Interviewer: The surface in question lies on a HicA-family addiction module toxin from Lactobacillus, and the binder covering it is a nanobody. Both chains are numbered sequentially.

The target: MVKRRDIINDLKSKGMIIDEGKRNNRHAKIINPYNNLKAPLARHREISFFTVKALYKELGLDEPISLKR

The starting nanobody: EVQLVESGGGLVQPGGSLRLSCAASGRTSSNFVMAWFRQAPGQEREFVAGIVLKYDSTLYADSVRGRFTNSRDNSKNTLYLQMNSLRAEDTAVYYCAAGRPRPGVGFLDPSNVDYWGQGTLVTVSS

Folding the sequences together gives this model.
């Protein structure tokens, strides 16, 4: 499991845009402005590493080696 | 104006590795993406890998993700592409590219590239 805050911090350090959206949205929208790809991020405090890998692939980013399981 | 010179292309066997270099000269901006594209005979140029200079973040096409690593020299304008686990379908002329991303379009389309190198040939064959 990977903490959501660590995912957000890593994405920001890579130039990704985090659109948290409205309070009722179940997912934030992550936008890669450099390739115009987008991916959802759940609001759970912890997220499986499998889901994190899929998120980074959907954004066209390298695998997130620095994130905890 | 930016000039890009590729080197390191050659003949390699399937499963092998090769490292390409792109030397950039002229004025670059932290706003630039530096990237590799490739073109096989009869095909359009396709994006391979890129580095966003402002964040040092790397981008990859799905077909090369996990096999290719894009990086650059810390104090120089040299872009590297480390290519591992090479396959016959990786055979192409590889071009270094640079430019500014445009809102809503991204850097994946060759028509949005500001500067091209002359290319270096990579052949993957037994």
């Amino acid at each position: 499991m990977v903490k959501r805050r660590d995912i957000i911090n890593d994405l920001k350090s890579k130039g990704m845009i985090i659109d948290e959206g409205k309070r009722n949205n179940r997912h934030a929208k992550i936008i890669n402005p450099y390739n115009n790809l987008k991916a959802p991020l759940a609001r759970h405090r912890e997220i499986s590493f499998f889901t994190v890998k899929a998120l980074y692939k959907e954004l066209g980013l390298d695998e997130p080696i620095s994130l905890k399981r | 104006e930016v000039q890009l010179v590729e080197s390191g292309g050659g003949l390699v066997q399937p499963g092998g590795s090769l490292r390409l270099s792109c030397a950039a000269s002229g004025r670059t901006s932290s706003n630039f993406v530096m990237a590799w594209f490739r073109q096989a005979p009869g095909q359009e140029r396709e994006f391979v890998a890129g580095i966003v200079l402002k964040y040092d973040s790397t981008l990859y096409a799905d077909s090369v993700r996990g096999r290719f690593t894009n990086s650059r020299d810390n104090s120089k304008n040299t872009l590297y592409l480390q290519m591992n686990s090479l396959r016959a379908e990786d055979t192409a002329v590889y071009y270094c590219a640079a430019g500014r991303p445009r809102p809503g379009v991204g850097f994946l389309d060759p028509s949005n590239v500001d500067y091209w190198g002359q290319g270096t040939l990579v052949t993957v064959s037994s």

What is that surface like?

Designer: It takes in a helix end around target K14, a loop from P33 to N35 with N36 just beyond, and a stretch from K57 to D62. The structures and the effects of mutations are all computed predictions, with nothing measured.

Interviewer: We begin with S57R+G104H. Binder S57 rests against target K14 and hydrogen-bonds to its backbone, while the backbone of binder G104 bonds to target N36.

Designer: The pair is predicted to destabilize the complex severely, leaving no reliable pose. Arginine may be too bulky and too positive beside K14, though histidine could also be responsible.

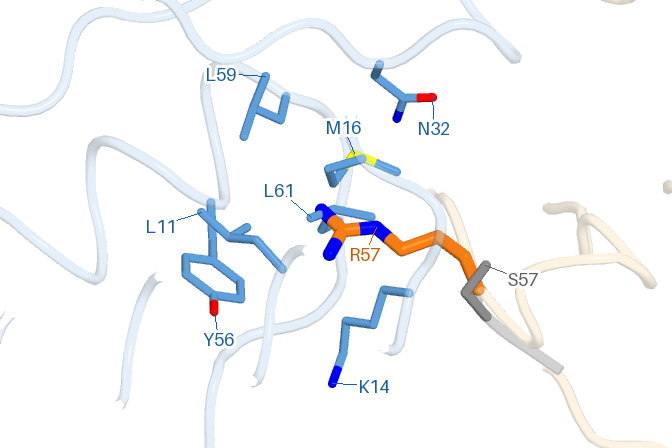
S57R on the earlier pose near target K14, N32 and Y56, with the old side chain gray, the new one orange and target residues blue. Only one of the repeated predictions is pictured each time, with dashes for its possible hydrogen bonds; the discussion ignores those that don't recur across predictions.

Interviewer: What about Y55V+G104Q? Binder Y55 lies against target K14, G15 and Y34, and G104 has its bond to target N36.

Designer: It scores about level with the start, which remains the running best. The nanobody sits differently, however. V55 meets target I17 and P33, while Q104 touches target L61 and bonds to the backbone of G60 and D62. The tie therefore says little about either mutation in the original pose.

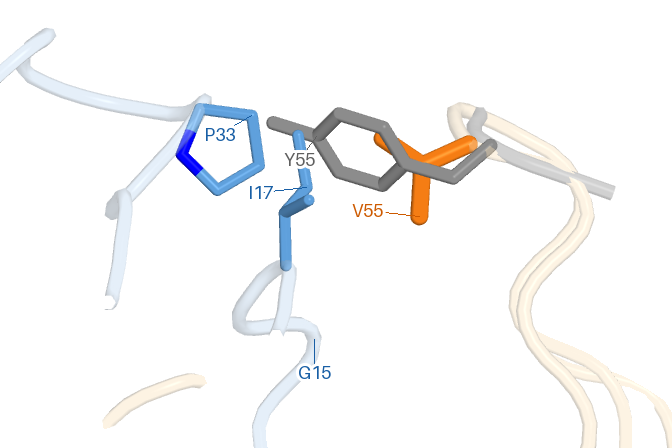
Y55V near target G15, I17 and P33, with the old binder laid onto the new pose.

Interviewer: Take P101Q+G106S. In CDR3, P101 leans on target Y34, and G106 only grazes target P33 to N35.

Designer: That comes out far behind in the prediction, with no dependable placement. Proline restrains a backbone and glycine permits unusual turns, so either change might reshape the loop.

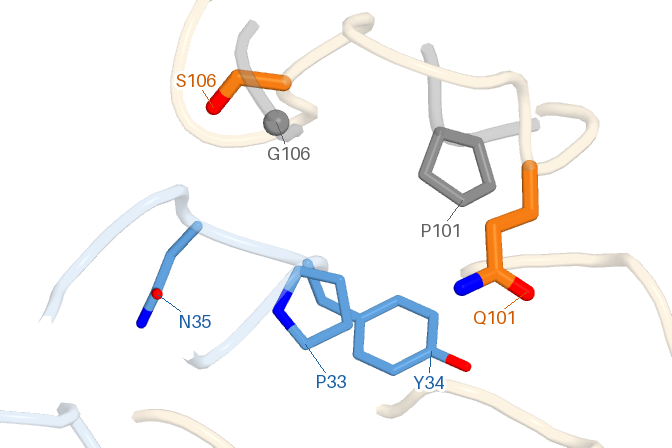
P101Q+G106S on the earlier pose, beside target P33, Y34 and N35.

Interviewer: And V52M+L59Y? Binder V52 contacts target Y34, and binder L59 brushes target N32, Y34, N35, G60 and L61.

Designer: The predicted effect is strongly negative, and the docking is uncertain. Both side chains grow, so crowding near Y34 is plausible.

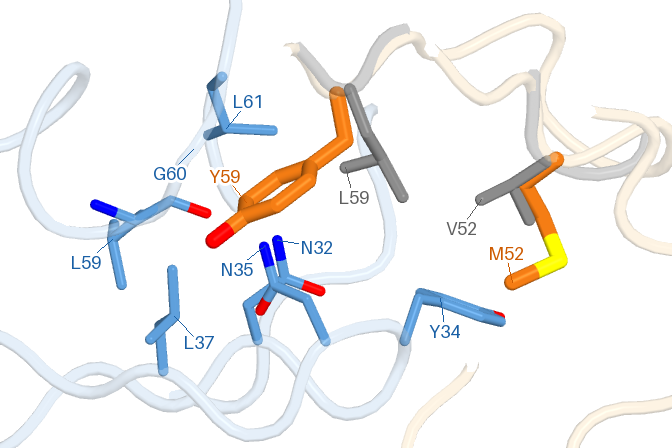
V52M+L59Y on the earlier pose, near target N32, Y34, N35 and L61.

Interviewer: Next is V52L+G104Y, at the binder residues touching target Y34 and N36, respectively.

Designer: It scores far below the start, without a trustworthy pose. Leucine branches farther from the backbone than valine and may fit poorly, or tyrosine may distort CDR3.

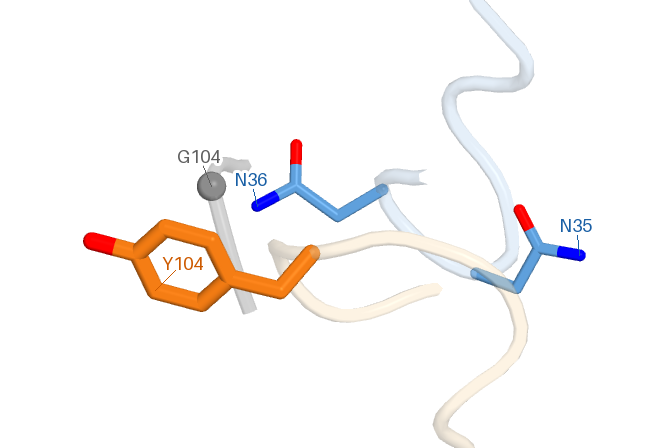
G104Y on the earlier pose, beside target N35 and N36.

Interviewer: How about G104V+L108V? G104 bonds to target N36, and binder L108 sits against target N35.

Designer: The variant falls far behind, and the prediction cannot settle on an arrangement. Valine branches close to the backbone, which could restrict the loop at either position.

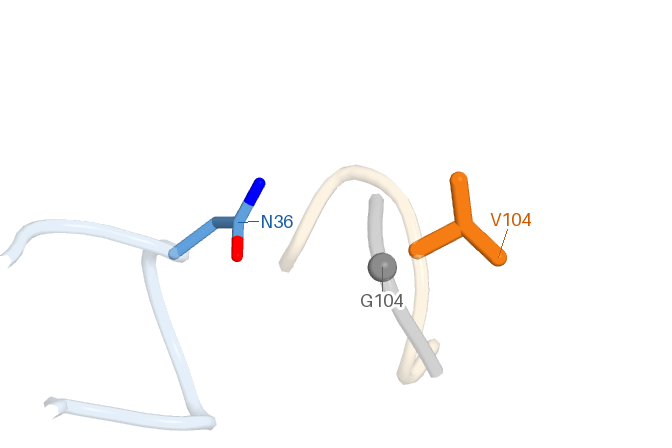
G104V on the earlier pose, next to target N36.

Interviewer: L108V, at that same N35 contact, also appears in V33D+L108V. Binder V33, in CDR1, just reaches target Y34.

Designer: Here too the predicted effect is heavily negative, with no credible pose. A charge beside the tyrosine ring may be costly, but the shared L108V is also a suspect.

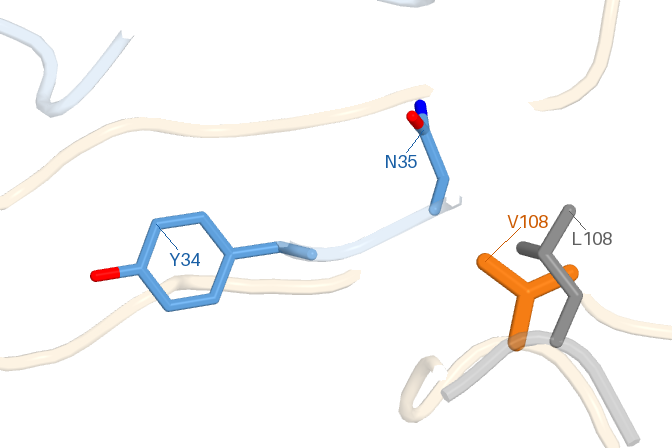
L108V on the earlier pose, beside target Y34 and N35.

Interviewer: Then N31I+G99D. Neither binder residue makes steady contact with the target.

Designer: It is predicted to destabilize the complex greatly, and no firm pose emerges. Contacts don't explain this, so the effect may lie in the nanobody's own loops.

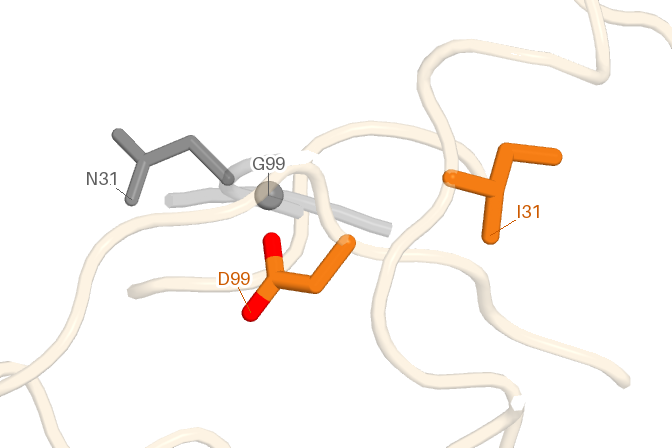
N31I+G99D, with no target residue close enough to be drawn.

Interviewer: Consider S57D+G106V. S57 bonds to the backbone of target K14, and G106 skims target P33 to N35.

Designer: This scores far below the running best and cannot be placed with confidence. Aspartate might seem suited to a neighboring lysine, but serine's partner is a backbone group. If that is a carbonyl, a carboxylate cannot donate a hydrogen bond to it. Valine's role remains open.

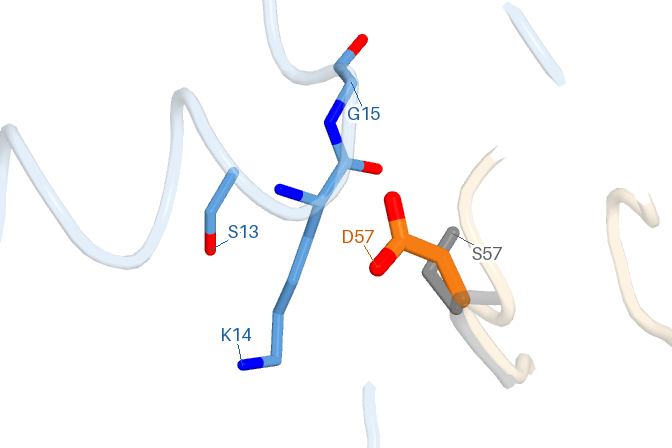
S57D on the earlier pose, near target S13, K14 and G15.

Interviewer: What of P101I+L108Y? The old residues rest on target Y34 and N35, respectively.

Designer: The pair lands far behind in the prediction, its pose unresolved. Losing proline's restraint or adding a large ring could each disturb CDR3.

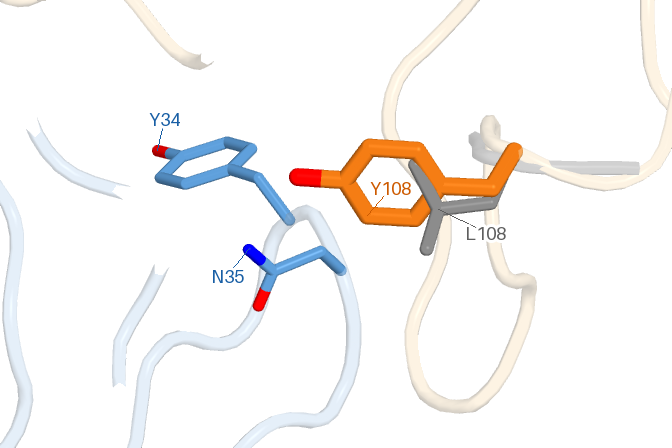
L108Y on the earlier pose, beside target Y34 and N35.

Interviewer: Now V52I+F107M. V52 touches target Y34, and binder F107 shares a backbone-to-backbone hydrogen bond with that tyrosine.

Designer: These are predicted to stabilize the complex, and the variant becomes the running best. I52 still meets Y34, and M107 keeps the backbone bond. Isoleucine preserves valine's branching while adding a carbon, perhaps filling space beside the ring, though methionine's flexibility may contribute too.

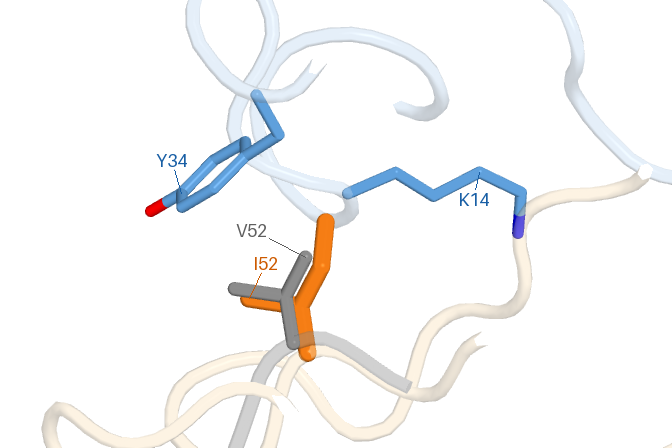
V52I beside target K14 and Y34.

Interviewer: On that design, what does V105Y+G106I do? The backbone of binder V105 bonds to target N36, and G106 lightly touches target P33 to N36.

Designer: The predicted effect is sharply negative, with no convincing pose. Bulky neighbors may keep this backbone from approaching N36.

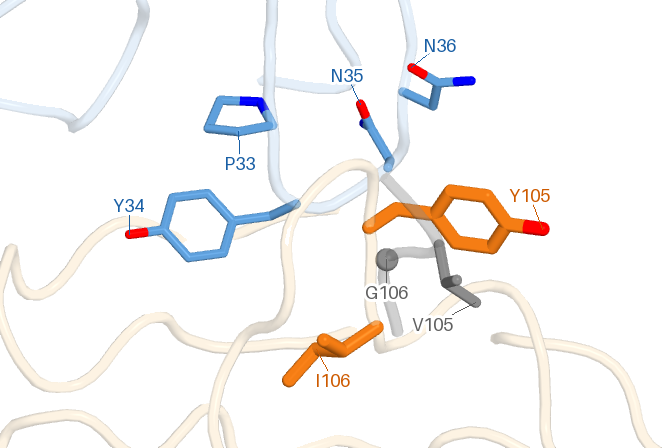
V105Y+G106I near target P33, Y34, N35 and N36.

Interviewer: And V33E+I52V? Both binder residues currently press against target Y34.

Designer: It scores far below the running best, and its placement is unreliable. Valine at 52 holds a pose in the starting design, so I suspect the glutamate. As with V33D, an acid may not suit the ring's nonpolar surroundings.

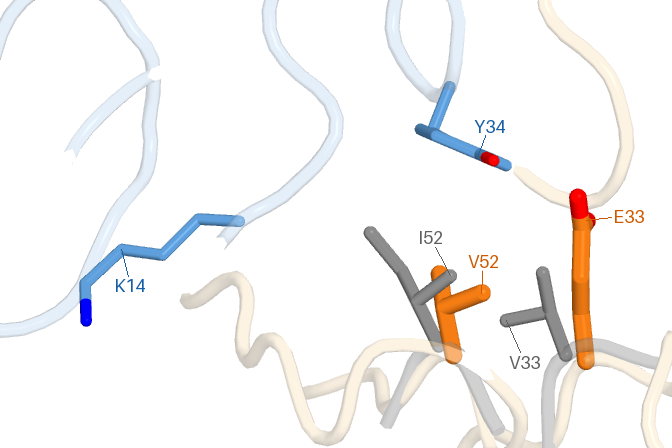
V33E+I52V on the earlier pose, near target K14 and Y34.

Interviewer: Take Y55T+L59S. Y55 spans target S13, K14, G15 and Y34, while binder L59 grazes the target around N35 and L61.

Designer: That comes out far behind, with no well-defined complex predicted. Both side chains shrink, probably giving up surface that holds CDR2 in this pose.

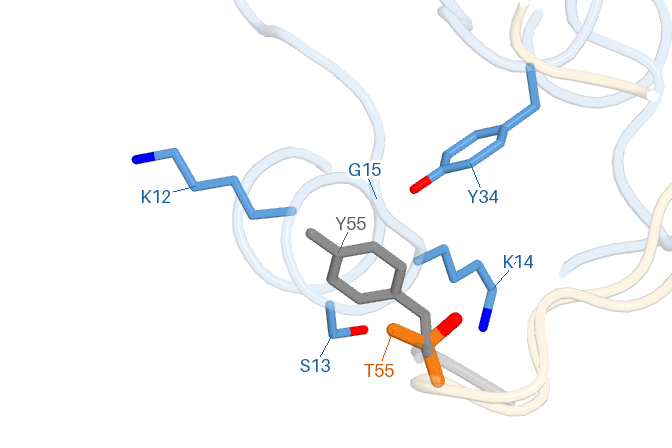
Y55T on the earlier pose, near target S13, K14, G15 and Y34.

Interviewer: How does T58R+G106N fare? Binder T58 only brushes target G60 to D62, and G106 does the same along target P33 to N36.

Designer: It comes out ahead in the prediction and is the new running best. R58 forms a backbone-to-backbone hydrogen bond with target D62, N106 settles against target N35, and binder L59 now rests on target L61. Arginine's charge may complement D62, but no salt bridge appears. Asparagine tolerates glycine-like backbone angles better than serine, valine or isoleucine, which might explain its fit. The credit can't be divided.

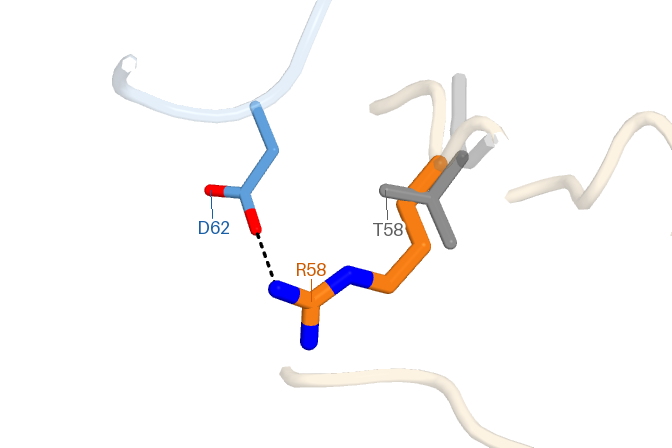
T58R beside target D62.

Interviewer: Next, Y55F+L59Q. Y55 contacts target K14, G15 and Y34, and binder L59 has that contact with target L61.

Designer: The predicted effect is large and negative. F55 lies on target S13 to G15 but loses Y34. Q59 keeps target L61 and adds hydrogen bonds to target N32 and N35. Those bonds may not repay the cost of shielding a polar group from water, or tyrosine's hydroxyl may be missed.

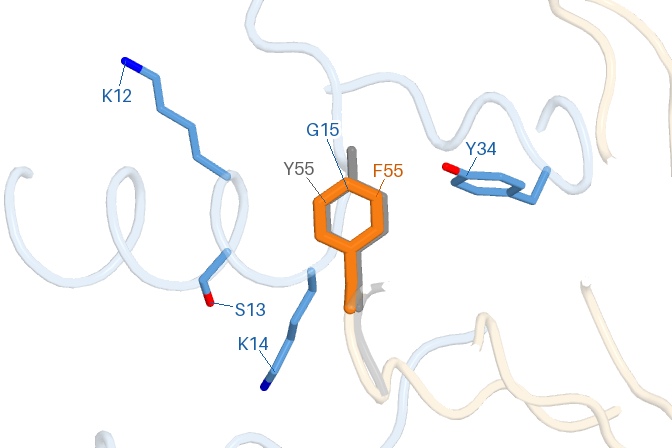
Y55F near target S13, K14, G15 and Y34.

Interviewer: What about G99L+L108N? Binder G99 has no lasting target contact, and L108 leans on target N35.

Designer: This scores above the running best and replaces it. L99 still makes no steady contact, and N108 hardly reaches N35. The gains appear elsewhere: binder M107 nestles against target Y34 and N35, and binder L59 against target G60. That suggests the loops settle more favorably, through either mutation or both.

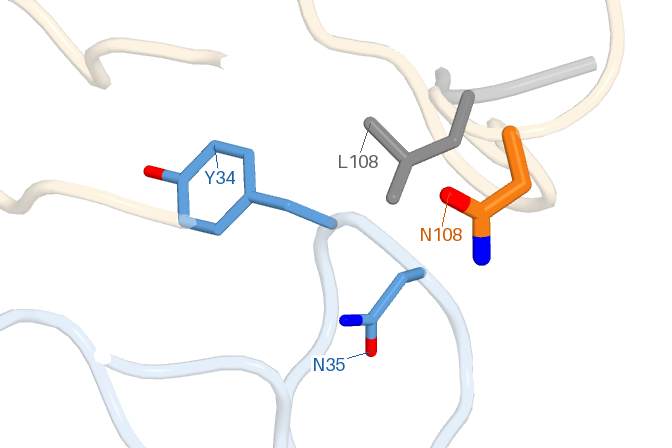
L108N beside target Y34 and N35.

Interviewer: Then Y55Q+P101W. Y55 covers target S13 to G15 and Y34, and P101 also touches Y34.

Designer: The variant comes out behind in the prediction. Q55 retains S13 to G15 and hydrogen-bonds to Y34, W101 touches target P33 and Y34, and binder D62 gains a salt bridge with target K57. However, binder L59 loses target G60 and M107 loses target N35. That close packing may be worth more than the additions.

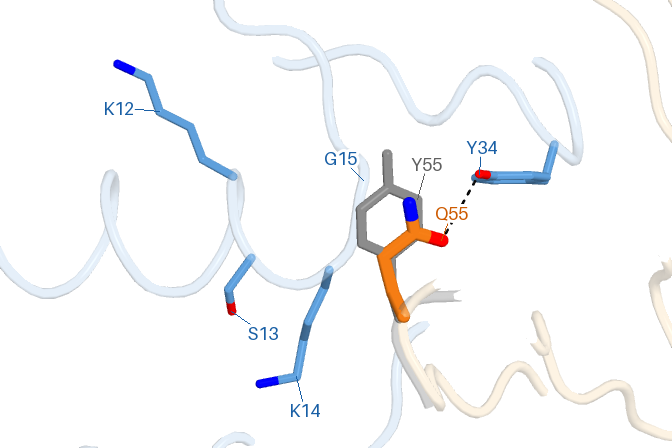
Y55Q near target S13, K14, G15 and Y34.

Interviewer: And I52V+N108L? I52 rests on target Y34, while N108 scarcely meets target N35.

Designer: Restoring these starting residues is predicted to destabilize the complex considerably. V52 still touches Y34, but L108 finds no steady contact, and the same contacts of binder L59 and M107 disappear. This supports I52, N108 or both as helping to seat their neighbors.

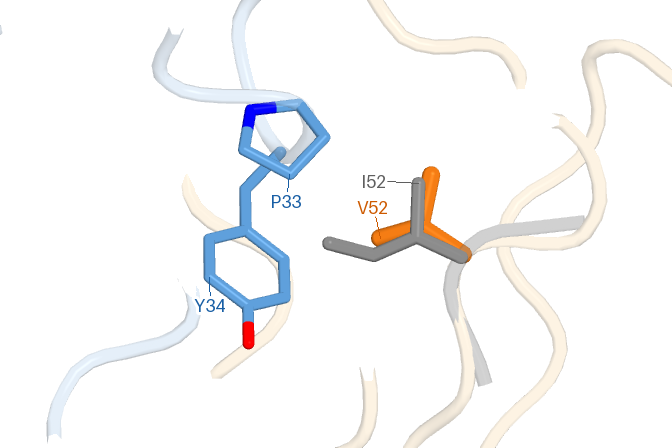
I52V near target P33 and Y34, with the old binder laid onto the new pose.

Interviewer: Which design is best overall?

Designer: The one carrying V52I+T58R+G99L+G106N+F107M+L108N. It scores far above the start, with a confidently predicted interface.

Its sequence: EVQLVESGGGLVQPGGSLRLSCAASGRTSSNFVMAWFRQAPGQEREFVAGIILKYDSRLYADSVRGRFTNSRDNSKNTLYLQMNSLRAEDTAVYYCAALRPRPGVNMNDPSNVDYWGQGTLVTVSS

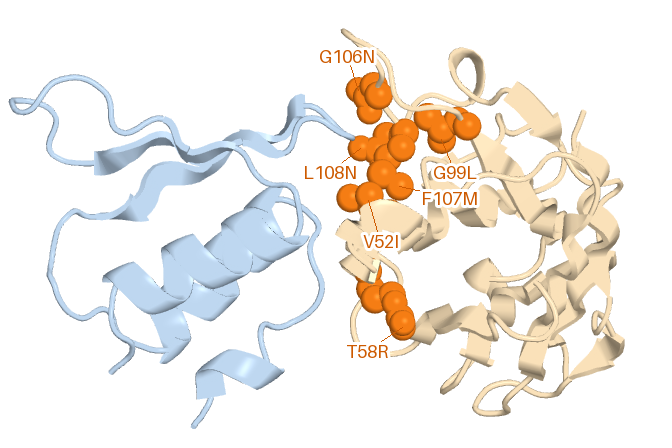
The whole final complex, with the target pale blue, the binder pale orange and side chains that differ from the start as orange spheres.

Interviewer: So what does this target want from a binder?

Designer: The predictions favor a largely nonpolar surround for target Y34, supplied by binder V33, I52, Y55, P101 and M107. At the target's K14 helix end, they favor tyrosine at 55 and a small hydrogen-bonding serine at 57.

Backbone bonds carry much of the rest: binder V105 to target N36, M107 to Y34, R58 to D62, and Y60 to G60. Binder R65 touches target K57 and bonds to the backbone of L61, while leucine at binder 59 covers target G60 and L61. In CDR3, the favored combination has glycine at 104, asparagine at 106 against target N35, and leucine at 99 and asparagine at 108 with little direct contact.

Since every mutation comes paired, the cautions are tentative. The predictions disfavor acids at binder 33, charges at 57, replacing Y55, L59 or P101, and bulky hydrophobic residues at 104 to 106. Extra polar contacts are also best avoided when they cost the close packing around target N35 and G60.